Student: The target is 50S ribosomal protein L22 from Candidatus Legionella polyplacis: MEVKVKLKNAPISAQKCKLIVNVIRNKTLSDSINILRFLPKKGARILLKMLESLISNAENNHNIDIDSLKISVIYVNDGIKFKRIVPRAKGRSNKIYKKFCHIVIKASDGGKVN

The starting binder is this nanobody: EVQLLESGGGLVQPGGSLRLSCAASGRISSAISVAWFRQAPGKERELVSEITYGGRIYYADSVKGRFTISRDNSKNTLYLQMNSLKPEDTAVYYCNALYREGEEIEFYWGQGTLVTVSS

Structure prediction before any mutation:
């Protein structure tokens, strides 16, 4: 059995996100949650929300055993970069760049997927 | 698609108060979380306060005791009451909501409202 979650427009750059992704790649879902709960990084909080959604879907979809799930696929794609002009003092403008990413996580219990 | 629109920003003196509002086109009560973020020039966007699905509320240490997040589900509006404002609170404040639809979850962002705290 395979479950998937996709997050759009995460408020973190793909580069920063990939560092955390590498920590949890190929870990069990339970181990990944424990690792993320104690990482004091914004990316960890975002990924934890993804895993919580994945668990909710797995429980709602045929009582999948959460303890048997292992992260089988996880990847990050660059999102669109937006800029915003912050009001300036004395004729100078400041730009703020909004970097987003998209994240996909798949977890499986080792069952066959045809 | 959910649209978020912030209002209530402006120029205020230190010690002053502002109330930010965020009108949502989607049902705010069904969001996984709703939150306020802020971003000052040259800094990364930071979480200010959040209400999660179960009603749990989070505040960043820098705003605890001064800011209060709330929502009115009947008006589909998220609020941030900001008291005892300091110059370091100067930033663009963004409304944010996280929604789930099937296997996808998505952050929706407002365009932001500027808060300037200066004498």
């Amino acid at each position: 059995m395979e479950v998937k979650v996709k997050l759009k427009n995460a408020p973190i750059s793909a580069q920063k996100c990939k560092l955390i992704v590498n920590v949890i790649r190929n870990k069990t879902l339970s181990d990944s949650i424990n690792i993320l709960r104690f990482l004091p990084k914004k990316g960890a909080r975002i990924l934890l929300k993804m895993l919580e959604s994945l668990i909710s879907n797995a429980e709602n979809n045929h009582n999948i055993d959460i303890d048997s799930l292992k992260i089988s696929v996880i990847y990050v794609n660059d999102g669109i970069k937006f800029k915003r002009i912050v009001p300036r003092a004395k004729g100078r403008s400041n730009k703020i760049y909004k970097k987003f990413c998209h994240i996909v996580i798949k977890a499986s219990d080792g069952g066959k997927v045809n | 698609e959910v649209q978020l629109l912030e209002s209530g920003g402006g120029l205020v003196q230190p010690g002053g108060s502002l109330r930010l509002s965020c009108a949502a086109s989607g049902r705010i009560s069904s969001a996984i979380s709703v939150a306020w973020f802020r971003q000052a020039p040259g800094k990364e966007r930071e979480l200010v306060s959040e209400i999660t699905y179960g009603g749990r509320i989070y505040y960043a240490d820098s705003v605890k005791g001064r800011f209060t997040i709330s929502r009115d589900n009947s008006k589909n509006t998220l609020y941030l009451q900001m008291n005892s404002l300091k110059p370091e609170d100067t930033a663009v404040y963004y409304c944010n909501a996280l929604y789930r639809e099937g296997e996808e979850i998505e952050f929706y962002w407002g365009q932001g409202t500027l808060v300037t705290v200066s004498s």

Tutor: All structures and binding outcomes here are computed from models of the complex, not measured.

Student: What does the mutant with E103->Y and F107->W in CDR3 do?

Tutor: Predicted binding is reduced. Binder E103 and F107 form backbone hydrogen bonds with target strand residues K6 and K8, and F107 rests against target L7, N9, A10 and P11. The mutant has no reliable pose, perhaps because larger rings disturb that pairing. The start remains our template, the best design so far.

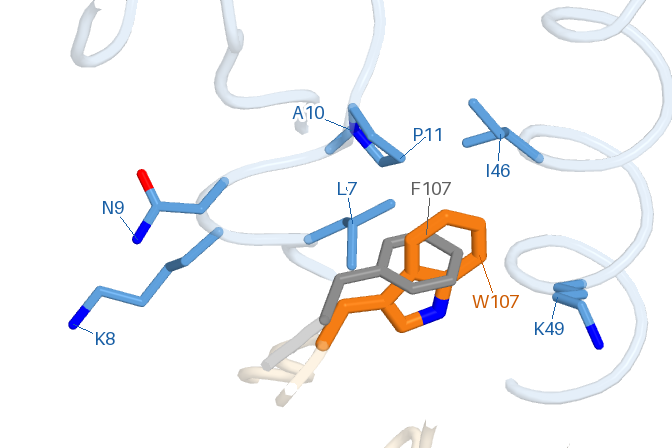
F107->W near target L7 to P11, with the old side chain gray, the new one orange and target residues blue. Dashes in these pictures mark polar contacts in a single prediction; the discussion ignores those that don't recur across predictions.

Student: What about E50->Q in CDR2?

Tutor: It comes out far behind in the prediction. Binder E50 forms salt bridges with R45 and K49 on a target helix. Glutamine is similar in size but neutral, so the lost charge probably explains why no convincing complex emerges.

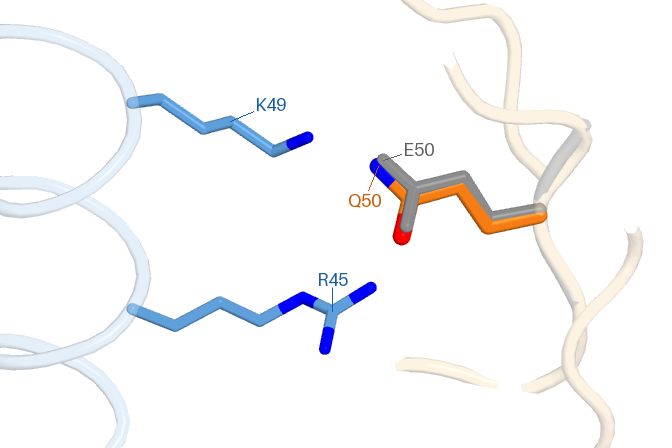
E50->Q laid onto the earlier pose, beside target R45 and K49.

Student: And S33->M with F107->D?

Tutor: That mutant is less likely to bind, by the model, and its placement is uncertain. Binder S33, in CDR1, only grazes target K49, whereas F107 lies against target L7 and P11. Aspartate seems poorly suited to those nonpolar neighbors, though the methionine may also contribute.

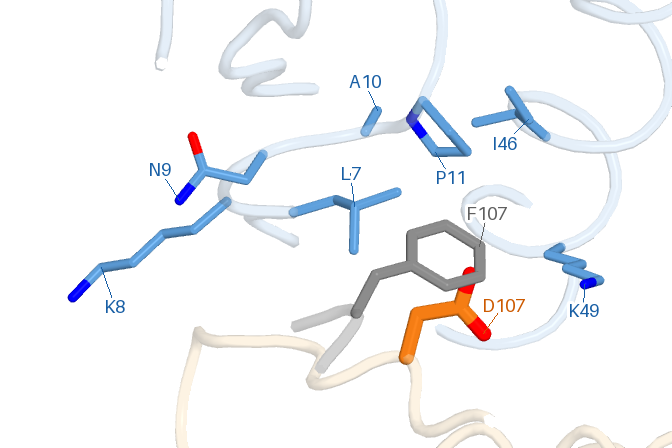
F107->D near target L7 to P11, I46 and K49.

Student: How do E50->D and R100->L fare?

Tutor: Predicted binding is sharply reduced, with no dependable pose. Aspartate keeps the charge but may be too short to bridge target R45 and K49. In CDR3, a leucine side chain cannot replace the hydrogen bonds from binder R100 to target S56 and the backbone of S53. Either loss could matter.

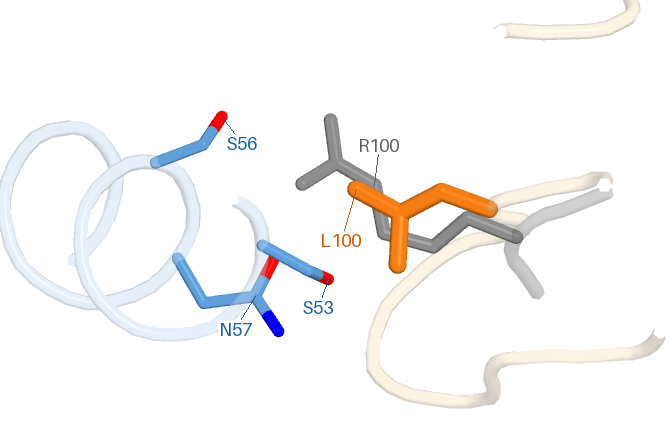
R100->L laid onto the earlier pose, beside target S53, S56 and N57.

Student: What happens with T52->G and I105->L?

Tutor: Predicted binding is improved, and this becomes the template. Binder L105, in CDR3, sits against target V5, L7, M50 and S53 as isoleucine does, keeping the backbone bonds to target K6 and K8. Glycine in CDR2 gives up a faint touch on target K49. Leucine may fit better, but the contacts don't explain the gain.

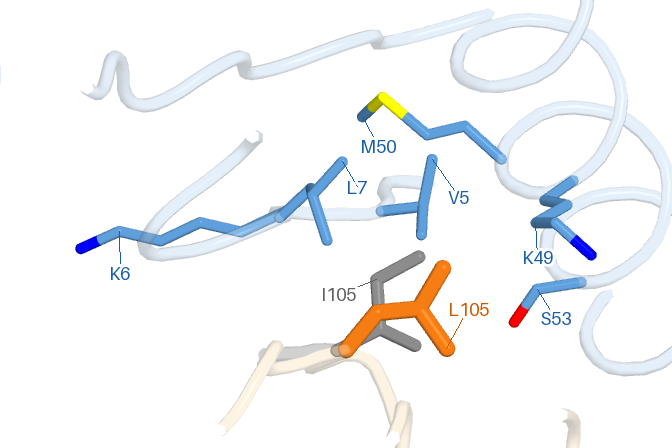
I105->L among target V5, L7, M50 and S53.

Student: What about E103->G with E106->R?

Tutor: The prediction puts it far behind, without a settled pose. Binder E103 leans on target K4, while E106 lies against target K8 and hydrogen bonds to N9. Glycine may loosen the paired backbone, and arginine brings positive charge toward a lysine-rich strand.

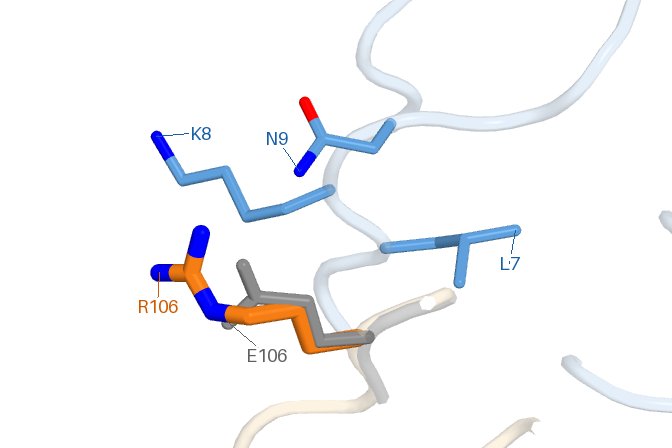
E106->R beside target L7, K8 and N9.

Student: And E106->R with Y58->K?

Tutor: Predicted binding is reduced, and again the pose is uncertain. Binder Y58, in CDR2, only brushes target R45. Both substitutions put positive charge near positive target residues, so repulsion is plausible, though neither is tested alone.

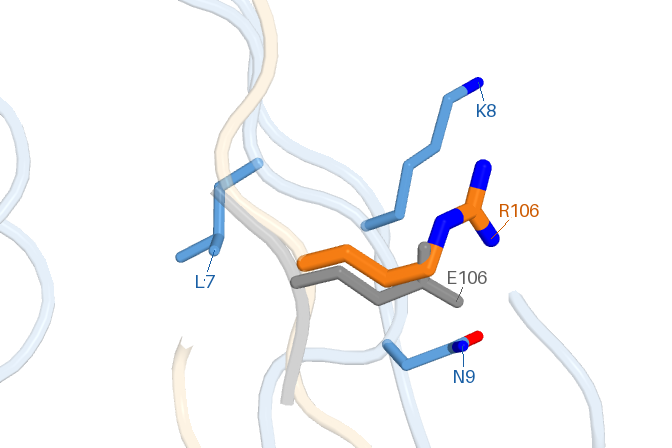
E106->R with target L7, K8 and N9.

Student: What do G52->T and Y58->L do?

Tutor: They come out ahead in the prediction, and both join L105 in the template. The restored binder T52 makes no lasting contact, and L58 skims target R45 just as tyrosine does. Binder L47 also loses its contact with that arginine, so the contacts offer no clear reason for the gain.

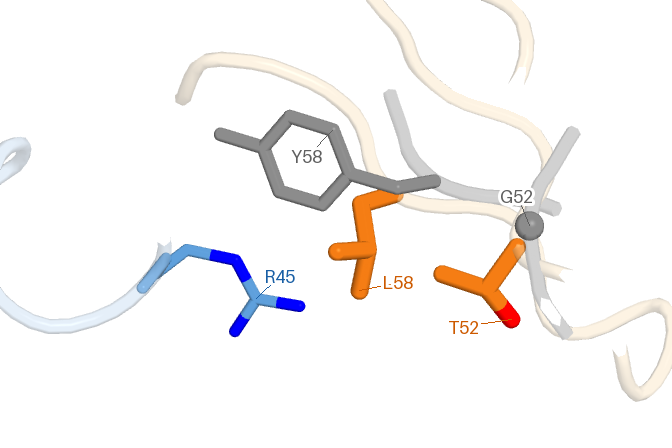
Y58->L and G52->T with target R45.

Student: How about L98->W in CDR3?

Tutor: Predicted binding is greatly improved, and W98 enters the template. Leucine meets only target K49, while tryptophan also reaches target L7 and I46, suggesting that its broad ring fills a nonpolar patch between strand and helix. The pose shifts too. Binder S33 now rests on target K49, binder Y53 on target E52, and framework F37 moves from target P11 to R45. Framework Q39 and P41 leave target I96.

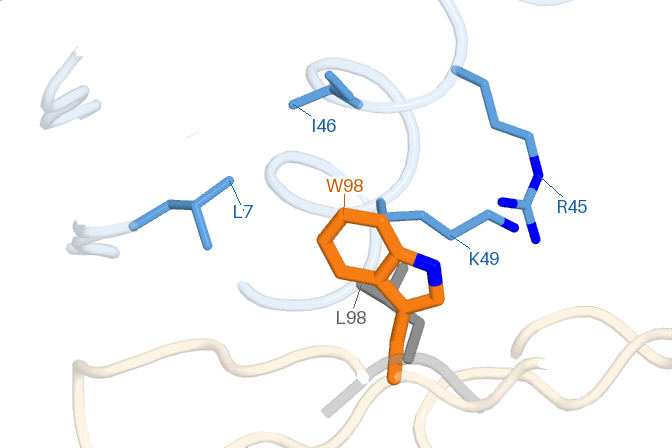
L98->W near target L7, R45, I46 and K49, with the old binder laid onto the new pose.

Student: What follows from Y53->D and R100->K?

Tutor: The mutant is much less likely to bind, by the model, which cannot place it reliably. In the template, binder Y53 in CDR2 lies along target helix residues E52, I55, S56 and E59, hydrogen bonding to E59. Aspartate removes the ring and may be repelled by those glutamates. Binder R100 contacts target S53, S56 and N57, and lysine may not reproduce its hydrogen bond to S56.

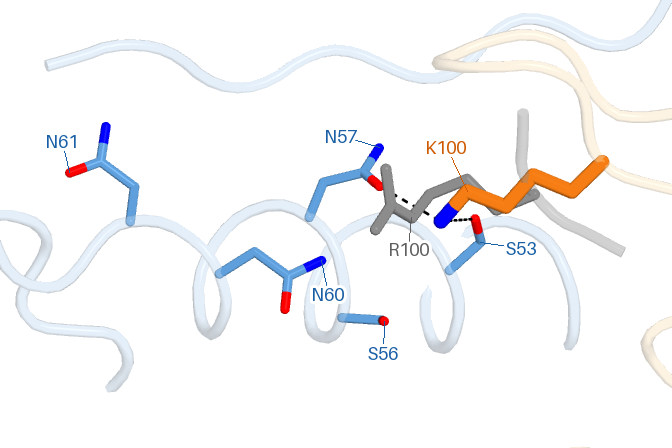
R100->K near target S53, S56, N57, N60 and N61.

Student: And I32->Y with W98->L?

Tutor: It falls far behind in the prediction. Binder I32, in CDR1, sits against target E52 and S53, which tyrosine hardly reaches. Binder L98 loses target I46 and only grazes L7 and K49. The pose shifts, and the contacts that binder S33, F37 and Y53 gain with tryptophan disappear. New hydrogen bonds to target N57 and K8 evidently don't compensate. This fits an important role for W98, although Y32 may share the blame.

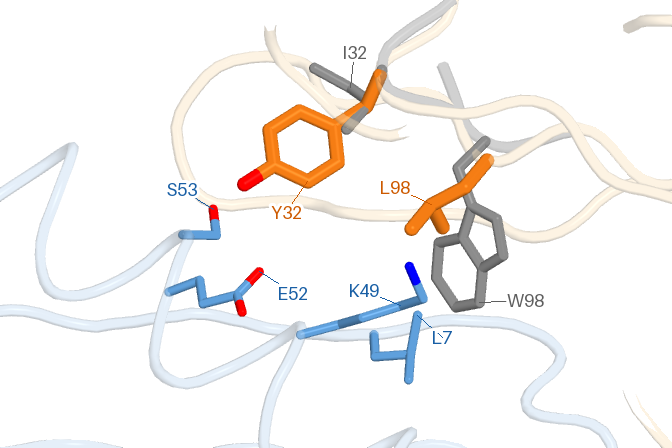
I32->Y and W98->L near target L7, K49, E52 and S53, with the old binder laid onto the new pose.

Student: What about V34->M and Y53->R?

Tutor: Predicted binding is greatly reduced, leaving no trustworthy pose. Binder V34, in CDR1, has no regular target contact, so methionine might act through the nanobody's own fold. Arginine could in principle pair with target E52 or E59, but may be a poor substitute for a flat ring along the helix.

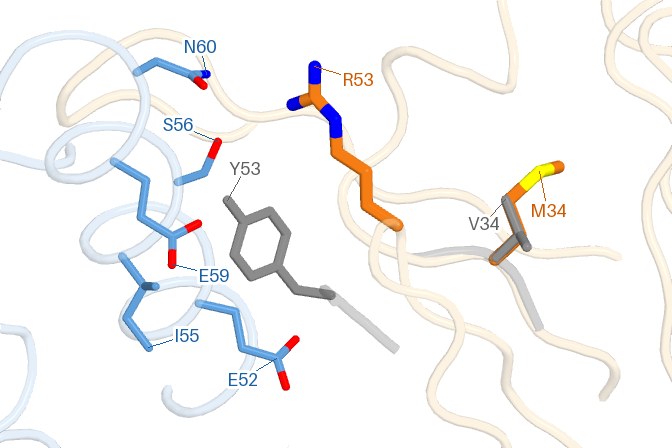
Y53->R and V34->M laid onto the earlier pose, with target E52, I55, S56 and E59.

Student: What does L58->E do?

Tutor: Predicted binding is essentially unchanged, so the template stays. Binder L58 has no persistent contact in this pose, and glutamate only just reaches target R37. The charges are complementary, but probably too peripheral to matter.

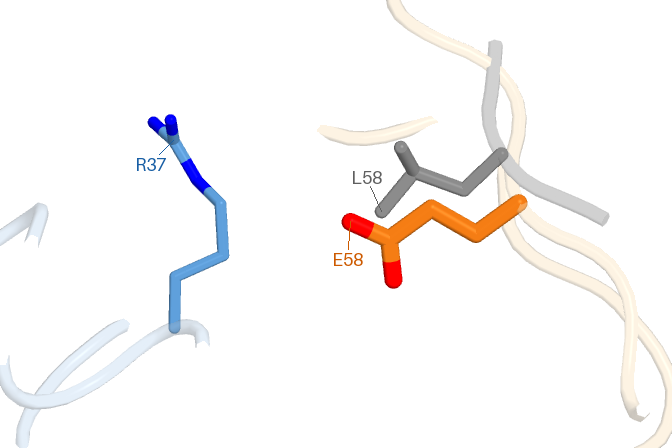
L58->E near target R37.

Student: And E104->Y with L105->I?

Tutor: They come out about level in the prediction, and neither is kept. Binder Y104 lies more fully against target K6 and K8 than glutamate does, and I105 adds target L7 to leucine's contacts. Binder E103 gains a salt bridge with target K4, while binder R100 loses its packing against target S53. Added contacts need not improve a prediction.

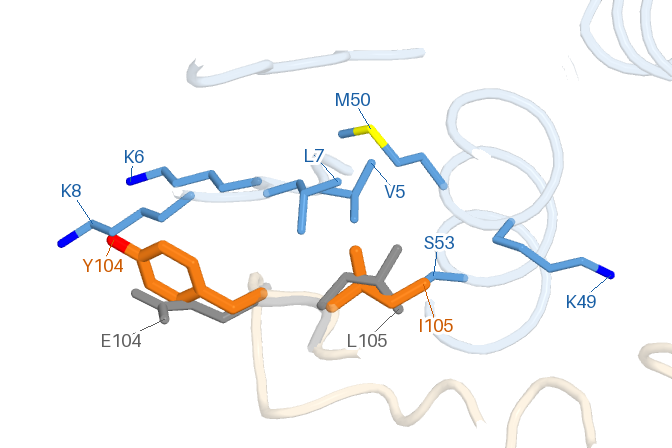
L105->I and E104->Y near target V5 to K8, K49, M50 and S53.

Student: How do Y53->F and L105->F fare?

Tutor: The model makes this mutant far less likely to bind and finds no firm pose. Phenylalanine at binder position 53 lacks the hydroxyl that bonds to target E59. At 105, it may crowd the space leucine occupies among target V5, K49, M50 and S53. The two effects can't be separated.

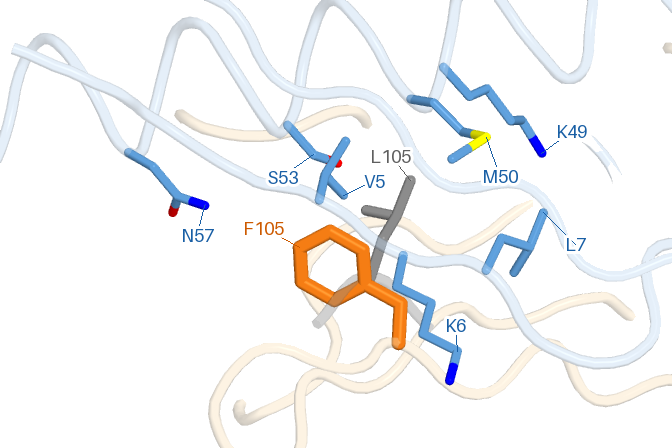
L105->F among target V5, L7, K49, M50 and S53.

Student: What about W98->Y and R100->S?

Tutor: Predicted binding is reduced. Binder Y98 keeps target K49 but misses L7 and I46, suggesting that not every aromatic ring spans this patch. Binder S100 hydrogen bonds to target S53 but lacks arginine's contacts with S56 and N57. Nearby, binder L105 loses target V5 and S53, although binder G102 gains a backbone hydrogen bond to target N57.

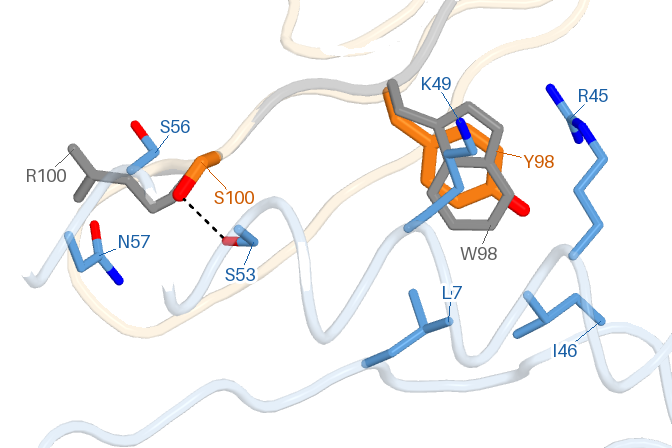
R100->S and W98->Y near target L7, I46, K49, S53, S56 and N57.

Student: And S33->N with G102->Y?

Tutor: That pair lands far behind in the prediction, with no clear pose. Binder S33 sits against target K49, and G102 in CDR3 lightly touches target N57. Larger residues may not fit, or the loop may need glycine's flexibility.

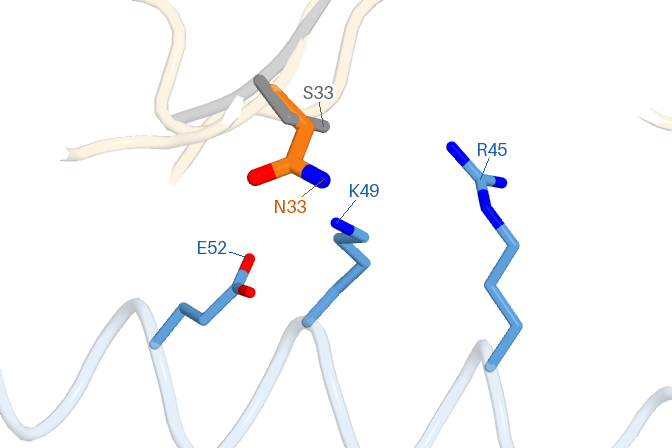
S33->N laid onto the earlier pose, near target R45, K49 and E52.

Student: Which design ranks highest overall?

Tutor: The template carrying Y58->L, L98->W and I105->L, which has a confidently modeled interface and comes out far ahead of the start in the prediction: EVQLLESGGGLVQPGGSLRLSCAASGRISSAISVAWFRQAPGKERELVSEITYGGRILYADSVKGRFTISRDNSKNTLYLQMNSLKPEDTAVYYCNAWYREGEELEFYWGQGTLVTVSS

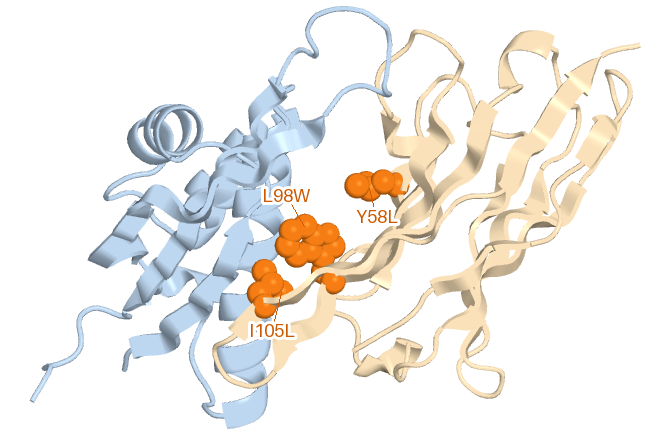
The whole final complex, with the target pale blue, the binder pale orange and side chains that differ from the start as orange spheres.

Student: What does this target want from a binder?

Tutor: The predictions favor a binder that holds both strand and helix. Single substitutions give the clearest evidence: glutamate at binder position 50 for target R45 and K49, and tryptophan at 98 to span target L7, I46 and K49.

Paired substitutions suggest the rest. Along the helix, the model favors binder Y53, with its ring and its hydroxyl for target E59, R100 reaching target S56, and nonpolar I32. Along the strand, it favors backbone pairing from binder 103 and 105 to target K6, leucine or isoleucine at 105, and phenylalanine at 107 against target L7 and P11.

Binder positions 58 and 104 appear more tolerant. The predictions argue against neutralizing E50 and, less directly, against shrinking W98, placing positive charge at 106, or adding bulk at 33, 102 and 105.